# Substitutions in a minibinder against a carboxyl transferase domain-containing protein

The target was a carboxyl transferase domain-containing protein from Betaproteobacteria, possibly a single domain of it.

Target sequence: MPILESKLSPRAADFVANADKMRVLVDDLKDKVAQAALGGGEKACAKHTARGKLLPRERIDLLLDPGAPFLELSQLAAYGMYGGDAPGAGMIAGIGRISGIDCLIIANDATVKGGTYYPMTVKKHLRAQEIARDNRLPCVYLVDSGGAFLPLQDEVFPDKEHFGRIFYNQANLS

Starting binder sequence: MSVFEELEERLSESDVDFEQVQEDGIINVFLENPSGDKAIVEVSDEPELEDGGFKTVERAAEFIVELAEIFALLR

Computed backbone of the complex, before any changes:
Amino acid sequence: MPILESKLSPRAADFVANADKMRVLVDDLKDKVAQAALGGGEKACAKHTARGKLLPRERIDLLLDPGAPFLELSQLAAYGMYGGDAPGAGMIAGIGRISGIDCLIIANDATVKGGTYYPMTVKKHLRAQEIARDNRLPCVYLVDSGGAFLPLQDEVFPDKEHFGRIFYNQANLS
Amino acid sequence: MSVFEELEERLSESDVDFEQVQEDGIINVFLENPSGDKAIVEVSDEPELEDGGFKTVERAAEFIVELAEIFALLR
Repeated sequence: MPILESKLSPRAADFVANADKMRVLVDDLKDKVAQAALGGGEKACAKHTARGKLLPRERIDLLLDPGAPFLELSQLAAYGMYGGDAPGAGMIAGIGRISGIDCLIIANDATVKGGTYYPMTVKKHLRAQEIARDNRLPCVYLVDSGGAFLPLQDEVFPDKEHFGRIFYNQANLS
Repeated sequence: MSVFEELEERLSESDVDFEQVQEDGIINVFLENPSGDKAIVEVSDEPELEDGGFKTVERAAEFIVELAEIFALLR
């Protein structure tokens, strides 16, 4: 038996192996979040910006106070669902400071299937509103004119406290 | 004067194009920018009741005016 192997405790070796496994999992999570953040992907984003429009993250960044962090929520919503067609459920939701006020911010992502609202998109929206209410944050919604913000999909359930607001806001915009 | 009426009055004193609608204790203020995009700001109809948001209707109106100025530049 090599003396070098006897200097290493089995616990120390197990700790390093476990830390390496955790690091792999964390890196995988970061990669998946980064992929979701690409929205509809390079081609869809390039087409969107070629029309002279900002991406939804760029819109949020311009609203945020300089240097203010953005606490993004539910980045992996719809992961593994809808055949991979709805990264982040086609929406960015988070908390950020605008003009000195911490706000719950929701921006549709028109690069993801034209901004289609899926069932998970509705759930992400409603959860964000619940967080805003529980923390008494004003809500700010950014609706891209090229996207469908009103849930026209047949899986929407408009009869809870905030569900009706989604439909009402879209109807009043028309 | 209600929160809704006071907010509407203060926003009307500005150059902001807006519409207001109230439902279930929430006031929705609708903004449109020159690109035709929309923004919606939700304001509680009881701002004096809590922290973490607008303390007064005046503060809510100031915020919406400032937001509308930034939003006018978004594409």

All structures and effects on binding described here were computational predictions, not measurements.

## Step 1: E66A

If tested, E66A would be expected to come out level with the starting design. In the binder's second helix, Glu66 had rested against target Ser99 and hydrogen-bonded to it, whereas alanine only grazed that residue. The hydrogen bond therefore appeared dispensable, and the starting design remained the current lead.

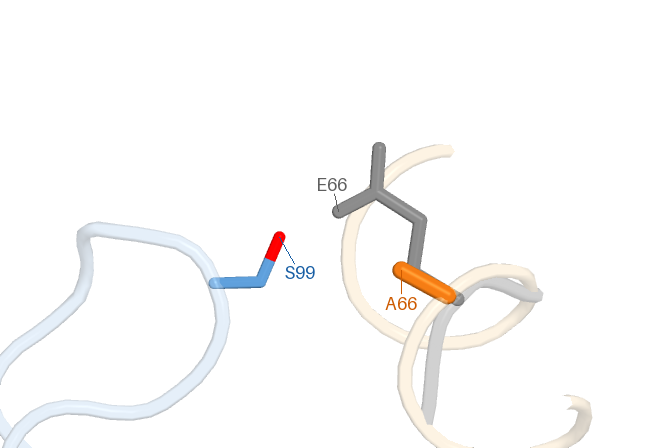
E66A beside target Ser99, with the old side chain in gray, the new one in orange and target residues in blue. In every panel, a dashed line is a polar contact in that particular model; a bond that most other predictions lack is treated as absent in the text.

## Step 2: E66Q

According to the model, E66Q left the interface about as strong as before. Glutamine removed the charge but preserved both the packing and the hydrogen bond with target Ser99. Like alanine, it suggested that this position did not need an acid, and it was not kept.

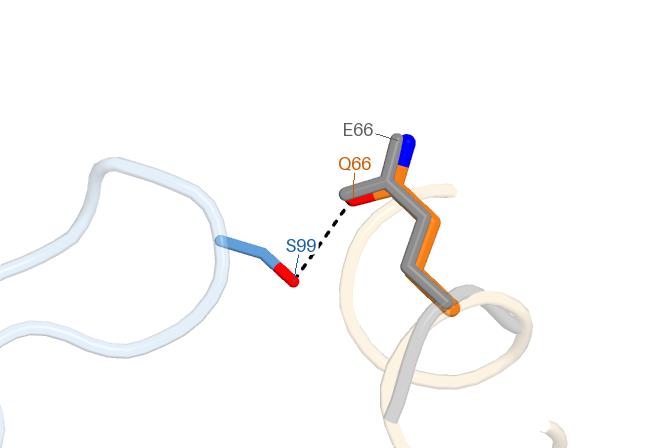
E66Q next to target Ser99.

## Step 3: I40V

I40V was predicted to leave binding essentially unchanged. Residue 40, in the binder's third strand, still packed against target Tyr141 and shared a backbone hydrogen bond with it, and valine also touched target Leu173. Both β-branched side chains seemed to suit this strand pairing. Ile40 stayed.

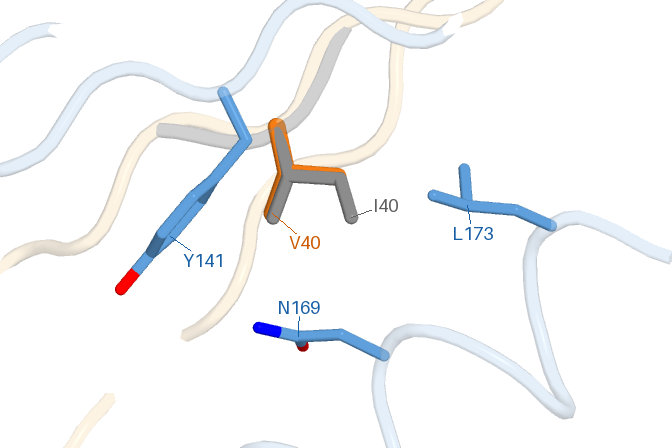
I40V with target Tyr141, Asn169 and Leu173.

## Step 4: R75V

Under R75V, the computed affinity hardly moved. The binder's terminal arginine had lain against target Leu54, with its backbone hydrogen-bonded to target Arg59. Valine lost that bond but contacted target Lys53 as well as Leu54, possibly an even exchange. The current lead was unchanged.

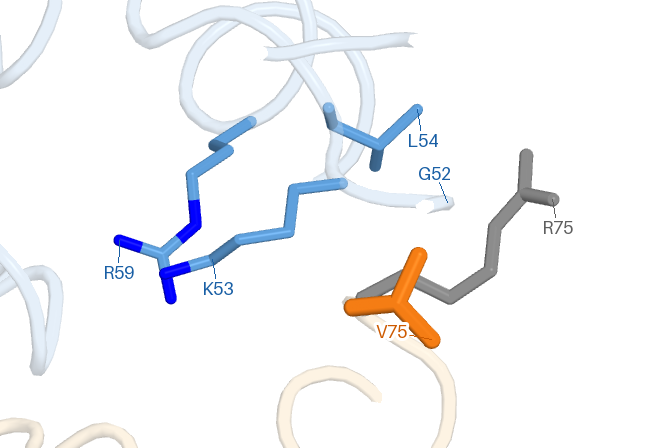
R75V near target Gly52, Lys53, Leu54 and Arg59.

## Step 5: I26W and L74W

With I26W and L74W together, binding was expected to stay level with the current lead. In the binder's second strand, Ile26 had made no stable contact, and tryptophan only brushed target Arg133. Near the binder's C-terminus, Trp74 preserved leucine's contacts with target Arg59, Leu62 and Leu63 and added Leu54 and Leu142. Binder Phe71 meanwhile lost Leu142, so the larger ring may partly have displaced existing packing. Neither substitution was kept.

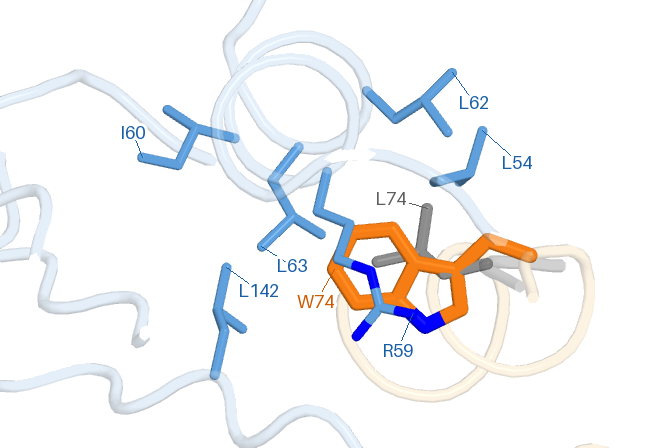
L74W among target Leu54, Arg59, Leu62, Leu63 and Leu142.

## Step 6: S35L

In a test, S35L should rank alongside the current lead, by prediction. Ser35, in a binder loop, had made only glancing contact with target Ser145, whereas leucine leaned on target Lys53. Contact with a flexible lysine probably offered little, and serine was retained.

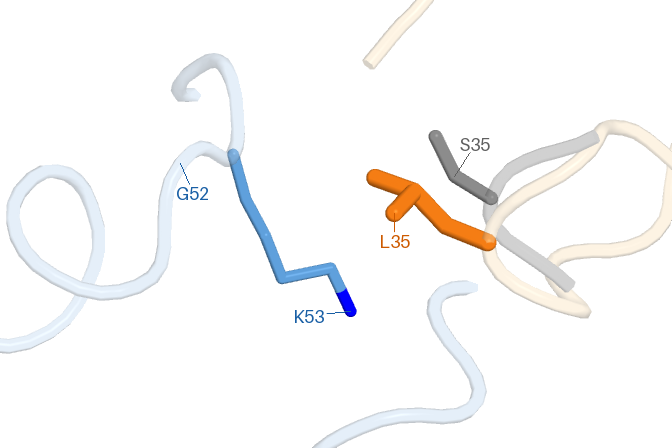
S35L beside target Gly52 and Lys53.

## Step 7: E42F and F54V

The model indicated that E42F with F54V left the strength of the interface intact. In the binder's third strand, Phe42 kept the backbone hydrogen bond and packing with target Cys139, but lost glutamate's hydrogen bond and packing with target Tyr141. Binder loop residue 54 switched from target Pro138 to Ile101, and binder Phe63 lost target Ser99.

New backbone hydrogen bonds joined binder Asp51 to target Arg136 and binder Gly52 to target Asp102, perhaps offsetting these losses. The pair was not carried forward.

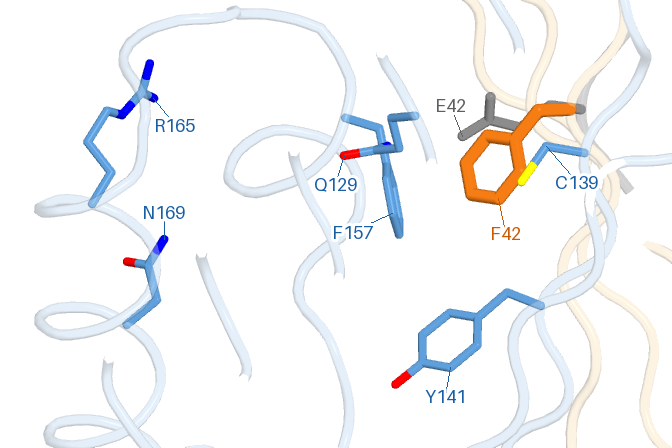
E42F with target Gln129, Cys139, Tyr141 and neighboring residues.

## Step 8: V21I

V21I had no appreciable effect on predicted binding. Neither valine nor isoleucine at this position in the binder's first strand made lasting contact with the target, so the extra carbon presumably had little to act on. Val21 stayed.

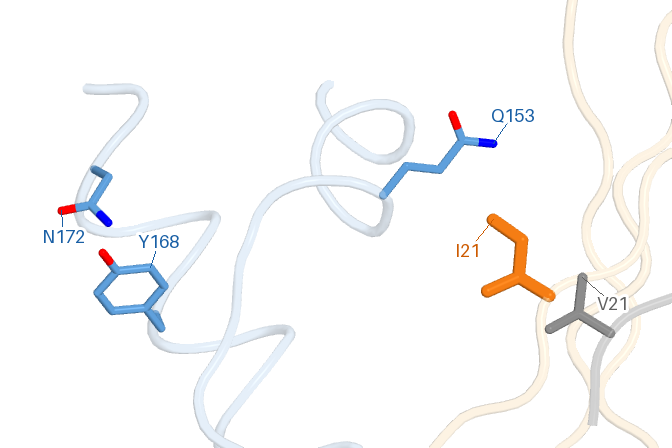
V21I with target Gln153, Tyr168 and Asn172.

## Step 9: L49E

Under L49E, the modelled affinity remained about the same. Leu49, in a binder loop, had only skimmed target Arg136. Glutamate could in principle have paired with that arginine, but it formed no stable contact and was not adopted.

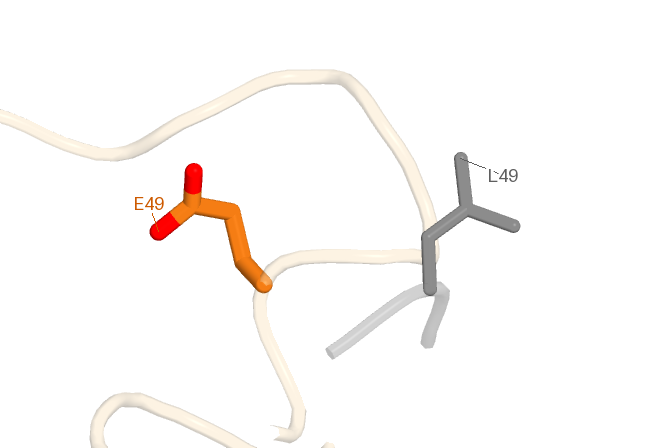
L49E with the old binder laid onto the new pose and no target residue close enough to be drawn.

## Step 10: P34L and K38E

With P34L and K38E together, binding was expected to increase relative to the current lead. Binder loop residue 34 had no stable target contact as either proline or leucine. In the third strand, Glu38 kept the backbone hydrogen bond to target Val143 but lost lysine's packing against target Leu173. Elsewhere, binder Leu74 gained contact with target Leu54.

These small changes did not clearly explain the gain. Altered loop flexibility or a more negative charge may have helped, but neither substitution could be credited alone. Both were carried forward in the new lead.

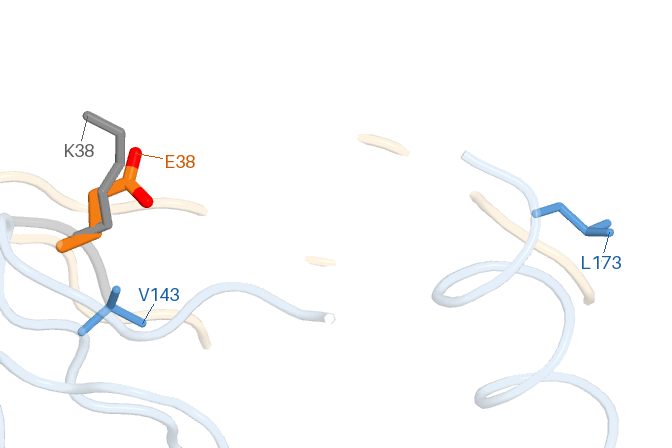
K38E beside target Val143 and Leu173.

## Step 11: F71A

Were F71A tested, it would be expected to fall behind the current lead. Phe71, in the binder's second helix, had packed against target Leu142. Alanine made no stable contact, and binder Leu74 also lost target Leu54. Removing the ring probably left this hydrophobic region underfilled, and the substitution was discarded.

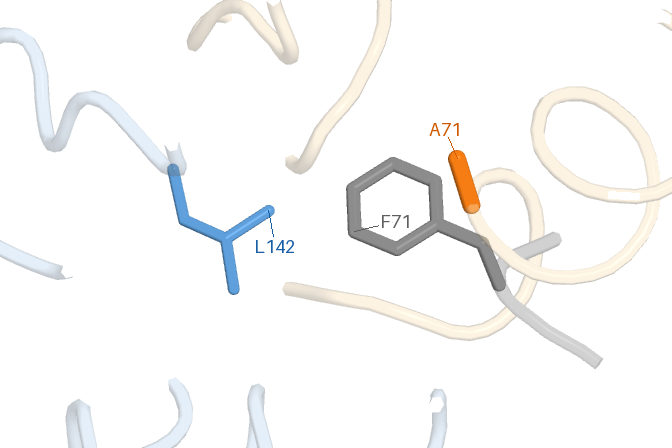
F71A next to target Leu142.

## Step 12: E38K and E42Y

In the model, E38K with E42Y greatly weakened the interface. Both binder strand positions kept their backbone hydrogen bonds, and the restored Lys38 packed against target Val143. Tyr42 still touched target Cys139 but lost glutamate's interactions with target Tyr141. Binder Leu67 gained target Val140, while binder Leu74 lost target Leu54 and binder Arg75 lost a hydrogen bond to the backbone of target Gly52.

The Tyr141 contacts had also disappeared in step 7 without a net penalty, so their loss alone was not a convincing explanation. The two substitutions could not be separated, and neither was kept.

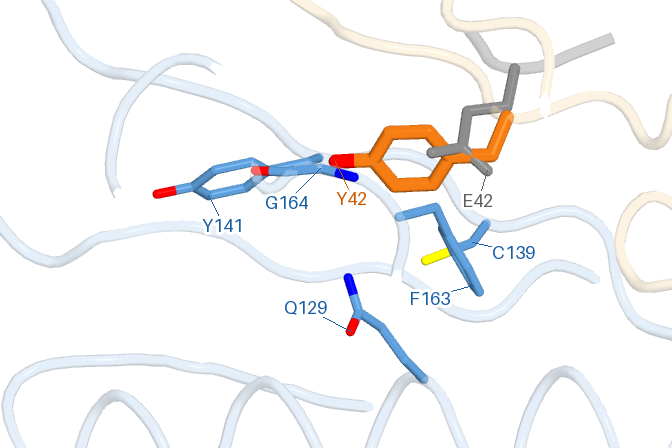
E42Y with target Gln129, Cys139, Tyr141, Phe163 and Gly164.

## Step 13: L67E

L67E was predicted to weaken binding. Leu67, in the binder's second helix, had packed against target Leu63, whereas glutamate only grazed target Leu63 and Ile98. Binder Glu66 also lost its packing with target Ser99, and binder Arg75 its hydrogen bond to target Gly52. A carboxylate was probably costly among these nonpolar side chains. Leu67 stayed.

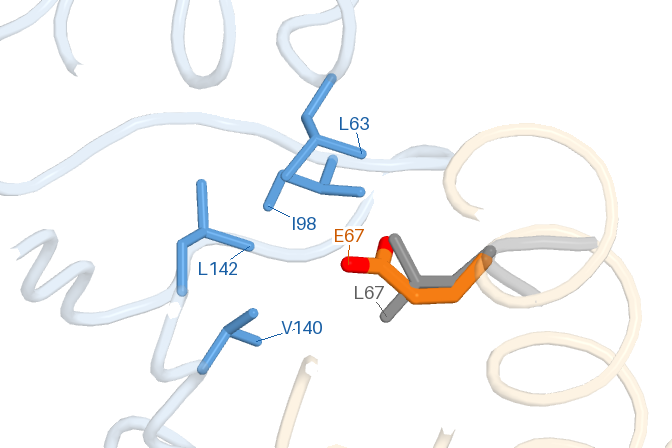
L67E near target Leu63, Ile98, Val140 and Leu142, with the old binder laid onto the new pose.

## Step 14: E42Y and F63N

Under E42Y and F63N, the predicted affinity dropped sharply. Binder Tyr42 kept its interactions with target Cys139 and exchanged Tyr141 for Phe167. Phe63, in the binder's second helix, had contacted target Ile98, Ser99, Ile101, Cys103 and Val140, of which asparagine retained only Ile101. The binder shifted, and its Leu67 moved from target Leu63 to Ile98 and Val140.

Replacing a well-packed ring with a small polar group was a plausible cause, but E42Y had also been present in the large decline of step 12. The pair was discarded without either being singled out.

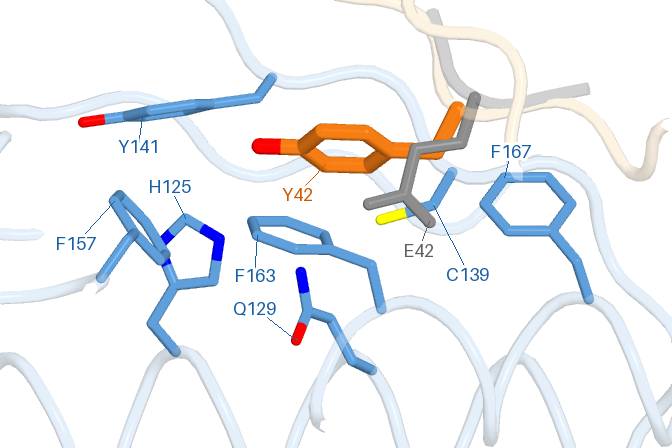
E42Y among target Cys139, Tyr141, Phe167 and their neighbors, with the old binder laid onto the new pose.

## Step 15: L67R

For the L67R variant, binding was expected to decrease relative to the current lead. Arginine gave up leucine's contact with target Leu63, instead forming a salt bridge with target Asp65, a hydrogen bond with Ser99 and packing with Ile98. The binder changed position, bringing its Ile70 against target Leu62 and its Phe71 against target Leu63, while its Glu66, Leu74 and Arg75 each lost a contact.

Since both charges were unfavorable at position 67, the new polar interactions apparently could not replace leucine's hydrophobic fit. The current lead was unchanged.

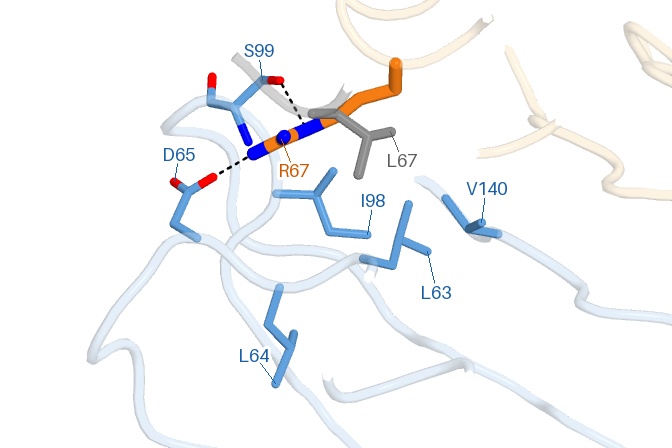
L67R with target Leu63, Asp65, Ile98, Ser99 and Val140.

## Step 16: F71Y

If tested, F71Y would be expected to come out ahead of the current lead. In the binder's second helix, the ring moved from target Leu142 to target Leu63. Binder Ser35 gained contact with target Lys53, and binder Leu74 lost target Arg59.

Together with F71A, this suggested that aromatic bulk mattered more than contact with Leu142 specifically. No hydrogen bond to the target accounted for the added hydroxyl's benefit. This variant became the current lead.

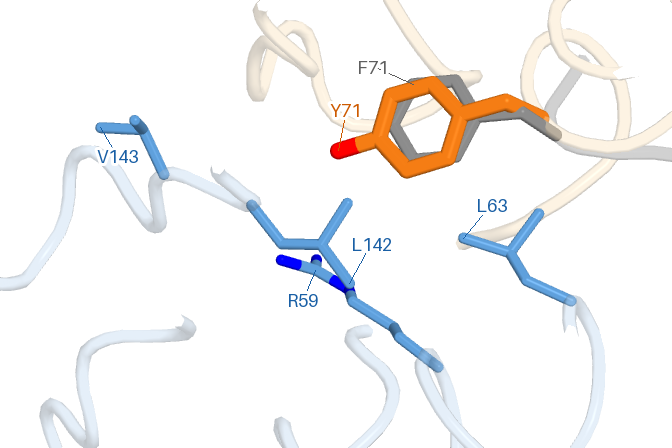
F71Y among target Arg59, Leu63, Leu142 and Val143.

## Final design

The best design carried P34L, K38E and F71Y. It was predicted to bind far better than the starting design, with a confidently modelled interface.

Final binder sequence: MSVFEELEERLSESDVDFEQVQEDGIINVFLENLSGDEAIVEVSDEPELEDGGFKTVERAAEFIVELAEIYALLR

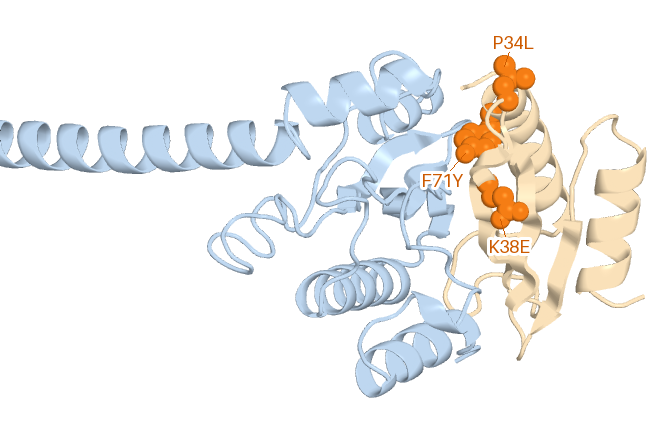
The final complex, with the target in pale blue, the binder in pale orange and side chains differing from the start as orange spheres.

## What the predictions favored

The predictions favored a binder that paired a strand with the target and covered the neighboring hydrophobic surface with a helix. Binder residues 38, 40 and 42 formed backbone hydrogen bonds with target Val143, Tyr141 and Cys139, respectively. Position 40 accepted isoleucine or valine. The best design had glutamate at 38 and 42 and leucine at 34, although none of these was varied alone. Binder Asp37, never substituted, formed salt bridges with target Lys53 and Arg59 and hydrogen bonds with Ser145.

On the binder's helix, the favored side chains were leucine at 67 and an aromatic ring at 71, preferably tyrosine, both against target Leu63. Phenylalanine at 63 probably anchored the patch around target Ile98, Ile101 and Val140, while binder Ile70 and Leu74 extended the packing over the target's leucines. Binder positions 21, 35, 49, 66 and 75 tolerated the replacements tried, without gain.

The predictions argued against a charge at 67, even one forming a salt bridge, and against alanine at 71. They also disfavored E42Y combined with either E38K or F63N.